# Designing a minibinder for 7,8-dihydroneopterin aldolase

The target is bacterial 7,8-dihydroneopterin aldolase.

Target sequence: MQQRPDYVRLKDLRFWGRHGHLPFEKELGNRFEVDVDLQMDASQVIQTDHLHDTVDLARVYDLVRARVEGEPCQLLETLAGRIAGDLAGLDHVAAATVRVRKMFPPLEGNTQGVMEVEVTRVP

Starting binder: GASEKEERRRKLKRIVAELREELDAYIRRRGGSNRRLKQFVEHLMEDAIEFVDEGEENLDEIRRFLAR

Structure prediction before any mutation:
């Protein structure tokens, strides 16, 4: 195959969550941002212009929100992996790459840096 | 509208000010992570004021936790 894969993306999704291993992270919460890259084949939907022939972006958003606002994870890798696993199971998805950012990482001396992990899952 | 959003932001700033003493007490109880925790708390308060649609709910959760 010579063609690049097609992608559908959601960028800079923002949520409040309690993920982290430090007690005050779970107690007070933190701002999380999520990017989603879904590899897919757009050949059919380009021809039909039918919603059923592409990835359901409202469903993607709901799944991401449920994970970030739901049960806390200790590690960002775990959160990103669970989201990517959920998304890889959706129709039309060949691969799901998820980037999760913890916007206020409790790193001594850090004033503006964020902590980000990127995880890819396939069906 | 715009004046309603500004009014909500002013309310959030007052809530932050009211929580300051409780947050300072919380930070003191946690001891040797004081600088890291203080920076963390400041970021959370700034975030609440910036994102007014979520800020009041987030601060209410913190307030309820601190009241325990």
């Amino acid at each position: 195959m010579q063609q690049r894969p097609d992608y559908v993306r959601l960028k800079d999704l923002r949520f409040w969550g309690r993920h982290g291993h430090l007690p005050f992270e779970k107690e007070l919460g933190n701002r999380f941002e999520v990017d989603v890259d879904l590899q897919m084949d757009a050949s059919q939907v380009i021809q039909t212009d039918h919603l059923h022939d592409t990835v359901d972006l409202a469903r993607v958003y709901d799944l991401v929100r449920a994970r970030v606002e739901g049960e806390p994870c200790q590690l960002l890798e775990t959160l990103a992996g669970r989201i990517a696993g959920d998304l890889a199971g959706l129709d039309h998805v060949a691969a799901a790459t998820v980037r999760v950012r913890k916007m206020f990482p409790p790193l001594e001396g850090n004033t503006q840096g964020v902590m980000e992990v990127e995880v890819t899952r396939v069906p | 509208g715009a004046s309603e959003k500004e009014e909500r932001r002013r309310k959030l700033k007052r809530i932050v000010a009211e929580l300051r003493e409780e947050l300072d007490a919380y930070i003191r109880r946690r001891g040797g992570s004081n600088r890291r925790l203080k920076q963390f708390v400041e970021h959370l308060m700034e975030d609440a004021i910036e994102f007014v649609d979520e800020g009041e709910e987030n601060l209410d959760e913190i307030r309820r936790f601190l009241a325990r």

All structures and effects described here come from computation, not from experiment.

## The second helix and its neighbor

Q: What does L44F/D47S, in the binder's second helix, do?

A: It is predicted to destabilize the complex, so the starting design stays. Binder Leu44 packs against target Trp16, Leu28 and Phe104, while Asp47 lies against Phe104 and forms a salt bridge with Arg31. The variant has no reliable modelled pose. Crowding by phenylalanine or loss of the negative charge could be responsible.

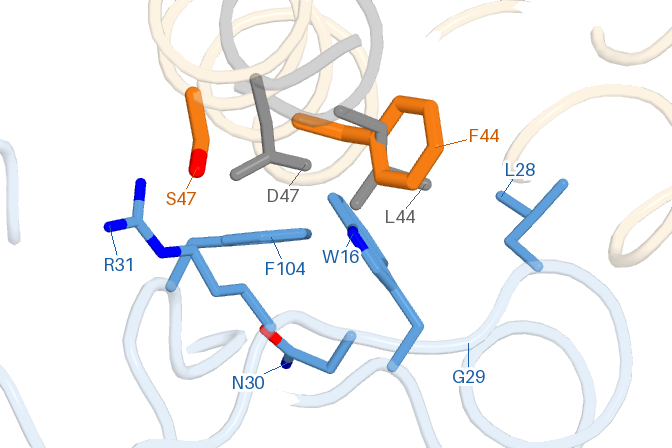
L44F/D47S near target Trp16, Leu28, Arg31 and Phe104, with old side chains gray, new ones orange and target residues blue. Dashes in these pictures mark polar contacts in a single prediction; some don't hold up in repeat predictions, and the text doesn't count them.

Q: How does L44S/I62D, spanning the second and third helices, fare?

A: Strong destabilization is predicted, and the starting design stays. Again the binder cannot be placed with confidence. Serine is probably too small and polar for Leu44's hydrophobic patch, and aspartate adds charge where Ile62 grazes target Leu28. Either change could be at fault.

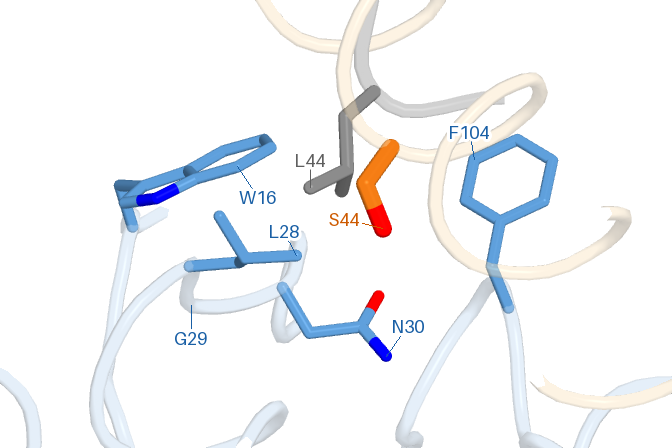
L44S near target Trp16, Leu28 and Phe104.

## The third helix

Q: What happens with E61V?

A: It is predicted to stabilize the complex greatly and becomes the best design so far. Binder Glu61 forms a salt bridge with target Arg18, whereas valine packs against Leu28. Covering that hydrophobic side chain may be worth more than the charge pair.

Other contacts shift too. Binder Phe51 gains target Arg31, Phe65 gains Phe24, and Arg68 forms a salt bridge with Glu27. Meanwhile, binder Tyr26 loses its packing against Phe24 and Leu28 and its hydrogen bond to Glu27.

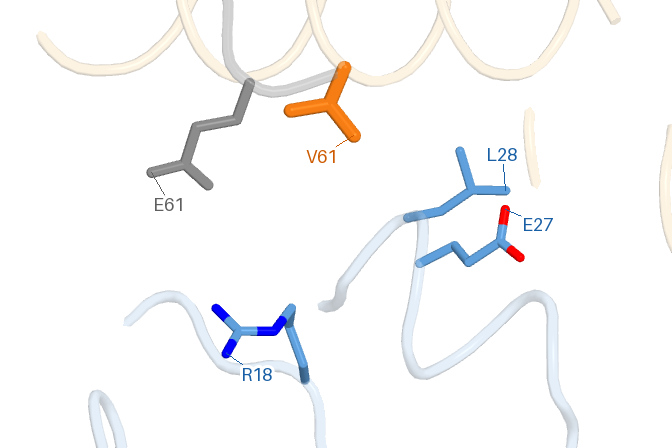
E61V near target Arg18, Glu27 and Leu28.

Q: What about V61Y at the same position?

A: The prediction is a less stable complex, so Val61 stays. Tyrosine rests against target Arg18 instead of Leu28. Like glutamate, it is longer than valine, which suggests that this spot suits a compact hydrophobic side chain.

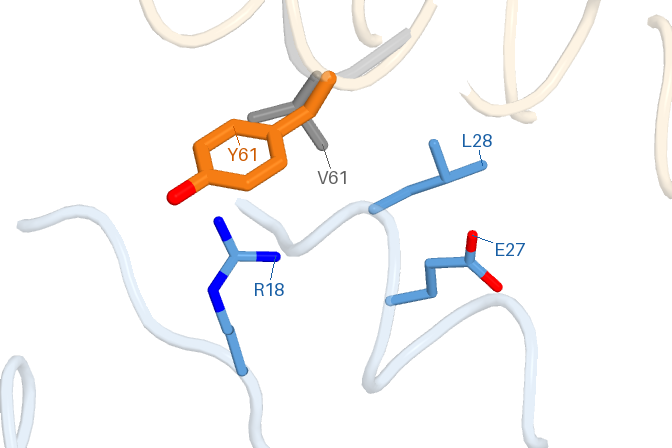
V61Y near target Arg18, Glu27 and Leu28.

## Around target Arg31 and Leu28

Q: What follows from L37N/F51L, in the second helix and the loop after it?

A: The pair is predicted to destabilize the complex severely and is dropped. Binder Asn37 still meets target Phe24, but offers a polar amide in place of leucine's hydrocarbon. Leu51 keeps Phe51's contact with target Arg31 and loses Arg14. Arg31 also loses its packing with binder Asp47 and its salt bridge with Glu54. Poorer cover for Phe24 or Arg31 may explain the result.

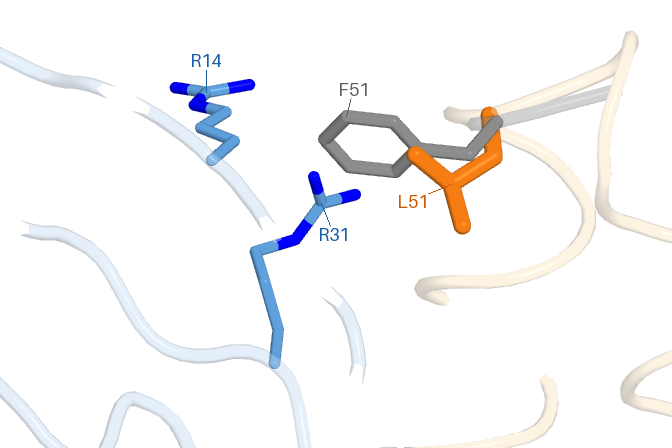
F51L near target Arg14 and Arg31.

Q: How does I62Q, in the third helix, compare with the best design so far?

A: Predicted stability is about the same, and Ile62 stays. Glutamine packs against target Leu28, which isoleucine only brushes. An uncharged polar residue seems acceptable here, though the closer contact brings no evident gain.

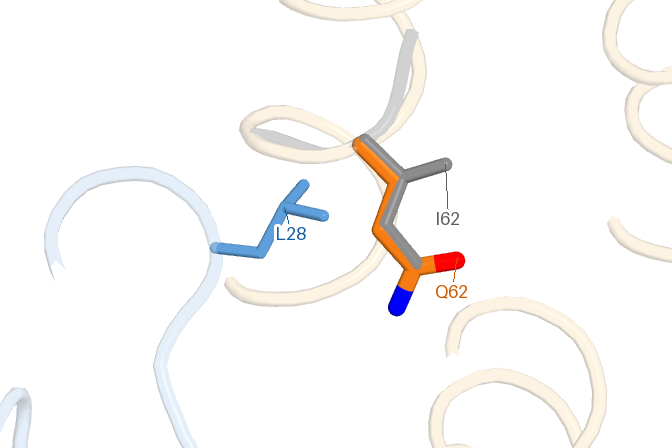
I62Q near target Leu28.

Q: What does F51Y do in the loop?

A: It leaves predicted stability essentially unchanged and is not kept. Tyrosine holds phenylalanine's contact with target Arg31 but loses Arg14, so the Arg14 contact appears dispensable.

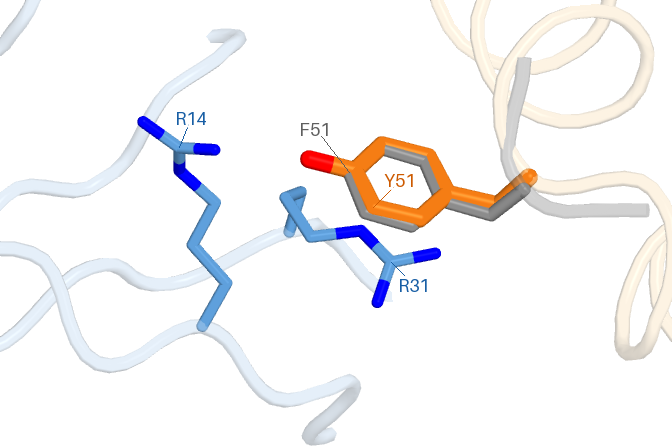
F51Y near target Arg14 and Arg31.

## Along the second helix

Q: What comes of F40Y/N58H, in the second and third helices?

A: Together they are predicted to stabilize the complex, and both join E61V in the best design so far. Like Phe40, binder Tyr40 packs against target Phe24, Glu25, Leu28 and Pro106. It trades Phe104 for Asn30 and hydrogen-bonds to Asn30 and the backbone of Gly29, making plausible use of its added hydroxyl. Binder His58 lies against target Trp16, as Asn58 does, but offers an aromatic ring. Either change, or both, could supply the gain.

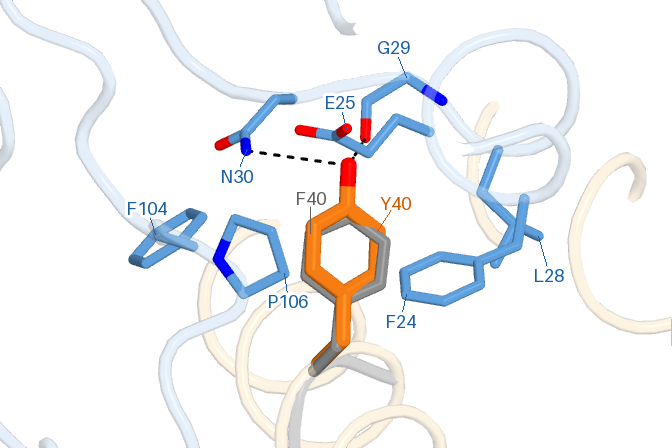
F40Y near target Phe24, Glu25, Leu28, Gly29, Asn30 and Pro106.

Q: What is the effect of V41I, one position along?

A: It is predicted neither to stabilize nor to destabilize the complex appreciably, so Val41 stays. The larger isoleucine packs against target Leu28, which valine scarcely reaches. Neighboring binder residues may already cover that leucine well enough.

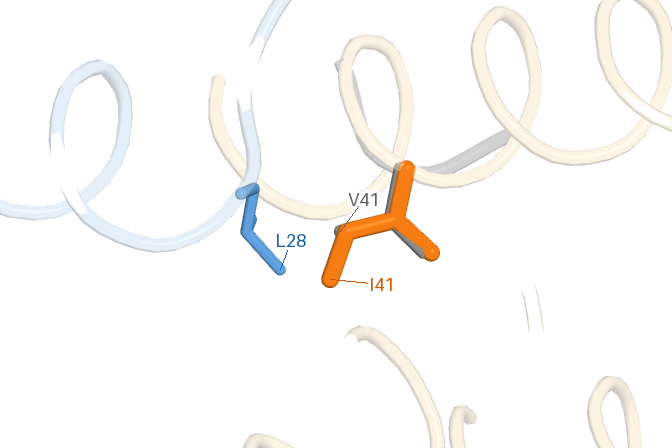
V41I near target Leu28.

Q: And R36T, earlier in the helix?

A: Little change in stability is predicted, and Arg36 stays. Arginine lies against target Leu22 and Pro106, while the shorter threonine reaches only Pro106. Neither the Leu22 contact nor the positive charge seems necessary.

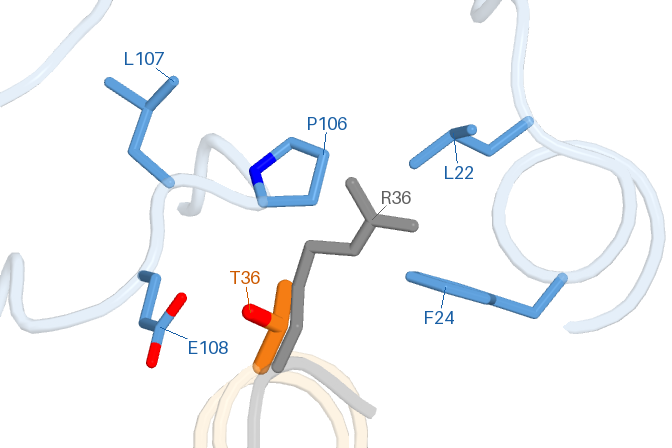
R36T near target Leu22 and Pro106.

## The loop facing the target's strands

Q: What does F51Y do now that Tyr40 and His58 are present?

A: Predicted stability again holds level, and Phe51 stays. Tyrosine once more keeps target Arg31 and gives up Arg14. Either ring seems adequate beside the arginine's flat, charged end.

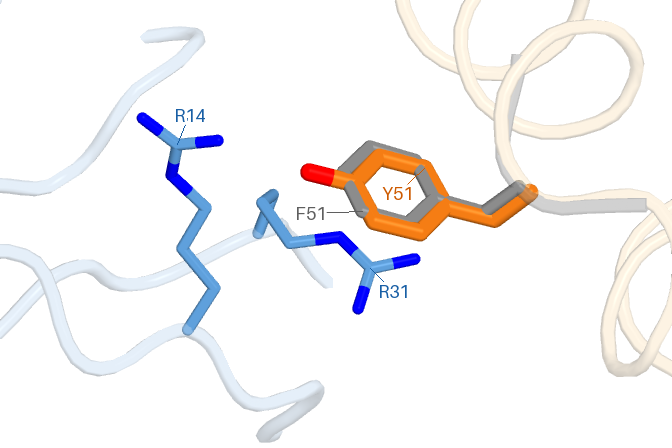
F51Y beside target Arg14 and Arg31.

Q: How does F51W/E54I, in the loop and third helix, fare?

A: Destabilization is predicted, and the pair is dropped. Binder Trp51 adds target Phe15 and Trp16 to the Arg14 and Arg31 contacts. However, Ile54 cannot form Glu54's salt bridge with Arg31 and finds no lasting partner. Binder His43 also loses target Thr111, Leu44 loses Phe104, and Val61 loses Leu28. The bulky ring may displace the binder, or the missing salt bridge may be the cost.

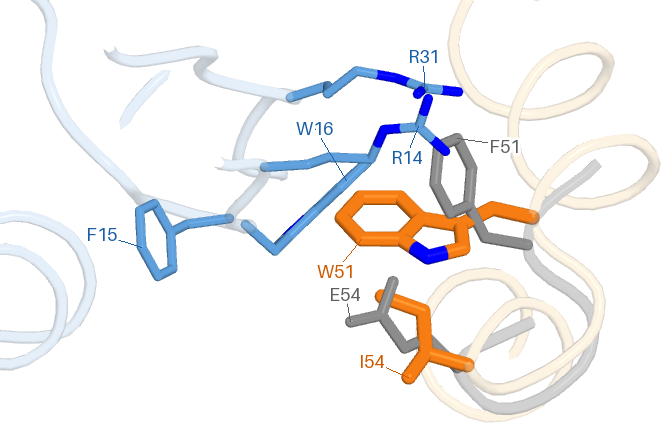
F51W/E54I near target Arg14, Phe15, Trp16 and Arg31.

## The edges of the interface

Q: What happens with H43N/V52P, in the second and third helices?

A: The complex is predicted to be about as stable, and neither change is kept. Binder His43 packs against target Phe104 and Thr111. Asparagine keeps Phe104, loses Thr111 and hydrogen-bonds to the backbone of Asn110. Binder Gln39 gains packing against Asn110 but loses its hydrogen bond to the Gly109 backbone, so these exchanges may balance out. Neither Val52 nor Pro52 touches the target consistently.

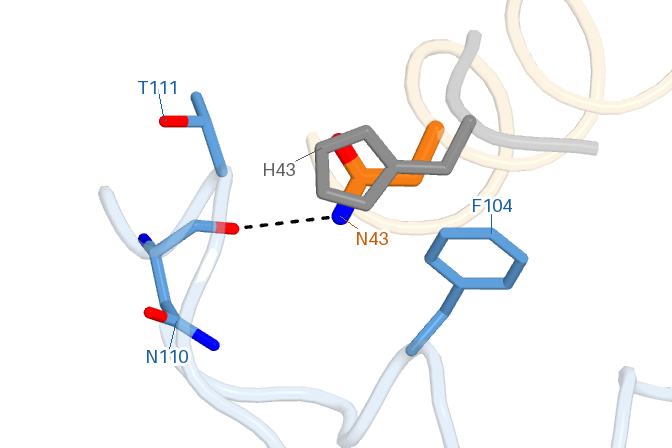
H43N near target Phe104, Asn110 and Thr111.

Q: What about R30Q/R36T, in the first and second helices?

A: No clear shift in stability is predicted, so both arginines stay. Binder Arg30 forms a salt bridge with target Glu27 in the starting design, but by now has no steady partner, and glutamine finds none. Thr36 again keeps target Pro106 and loses Leu22.

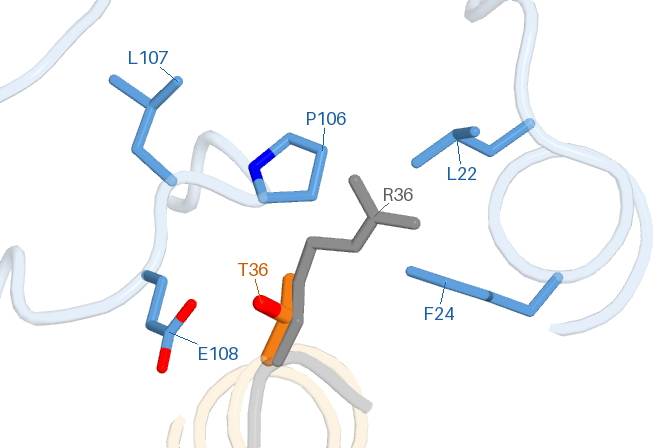
R36T near target Leu22, Phe24 and Pro106.

Q: How does R36T/D60N, in the second and third helices, compare?

A: Predicted stability is much the same, and the pair is set aside. Thr36 contacts only target Pro106, as before. Neither Asp60 nor Asn60 engages the target steadily, which may be why removing that charge matters little.

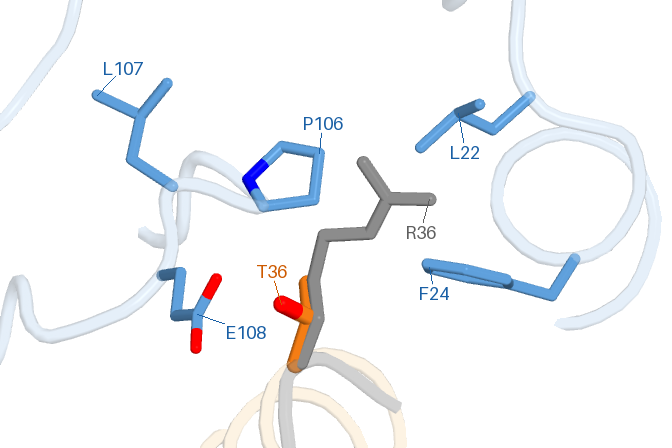
R36T beside target Leu22 and Pro106.

Q: What does V52P do alone?

A: Predicted stability hardly moves, and Val52 stays. Neither side chain has a lasting target contact. Proline often disrupts helices, but is probably tolerated because this position begins the third helix.

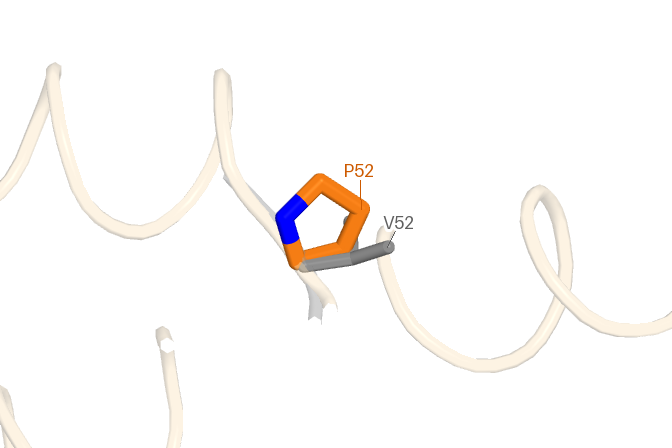
V52P, with no target residue close enough to be drawn.

## The whole interface

The best design overall carries F40Y/N58H/E61V and is predicted to form a far more stable complex than the starting design, with a confidently modelled interface.

Final binder: GASEKEERRRKLKRIVAELREELDAYIRRRGGSNRRLKQYVEHLMEDAIEFVDEGEEHLDVIRRFLAR

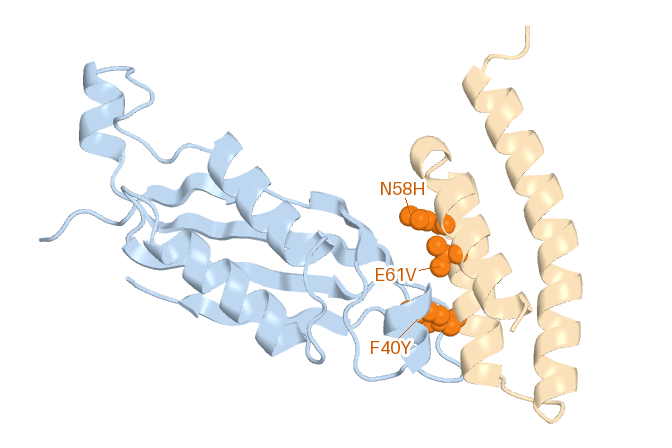
The final complex, with the target pale blue, the binder pale orange and the side chains that differ from the start as orange spheres.

The predictions favor hydrophobic cover for target Trp16, Phe24, Leu28 and Phe104. The clearest preference is compact valine at binder position 61, against Leu28, over glutamate or tyrosine. Binder Leu37, Leu44 and Phe65 extend that cover. Tyr40, which combines ring packing with hydrogen bonds, and His58, against target Trp16, are favored as a pair.

Around target Arg31, the favored designs keep acidic side chains at binder positions 47 and 54, with phenylalanine or tyrosine at 51. Binder positions 30, 36, 41, 43, 52, 60 and 62 each tolerate a substitution without predicted gain.

The predictions argue against combinations that replace Leu44, make position 37 polar, put a charge at 62, place leucine or tryptophan at 51, or remove the acids facing Arg31, although none of those changes is tested alone. Extra contacts do not by themselves mean better predicted binding.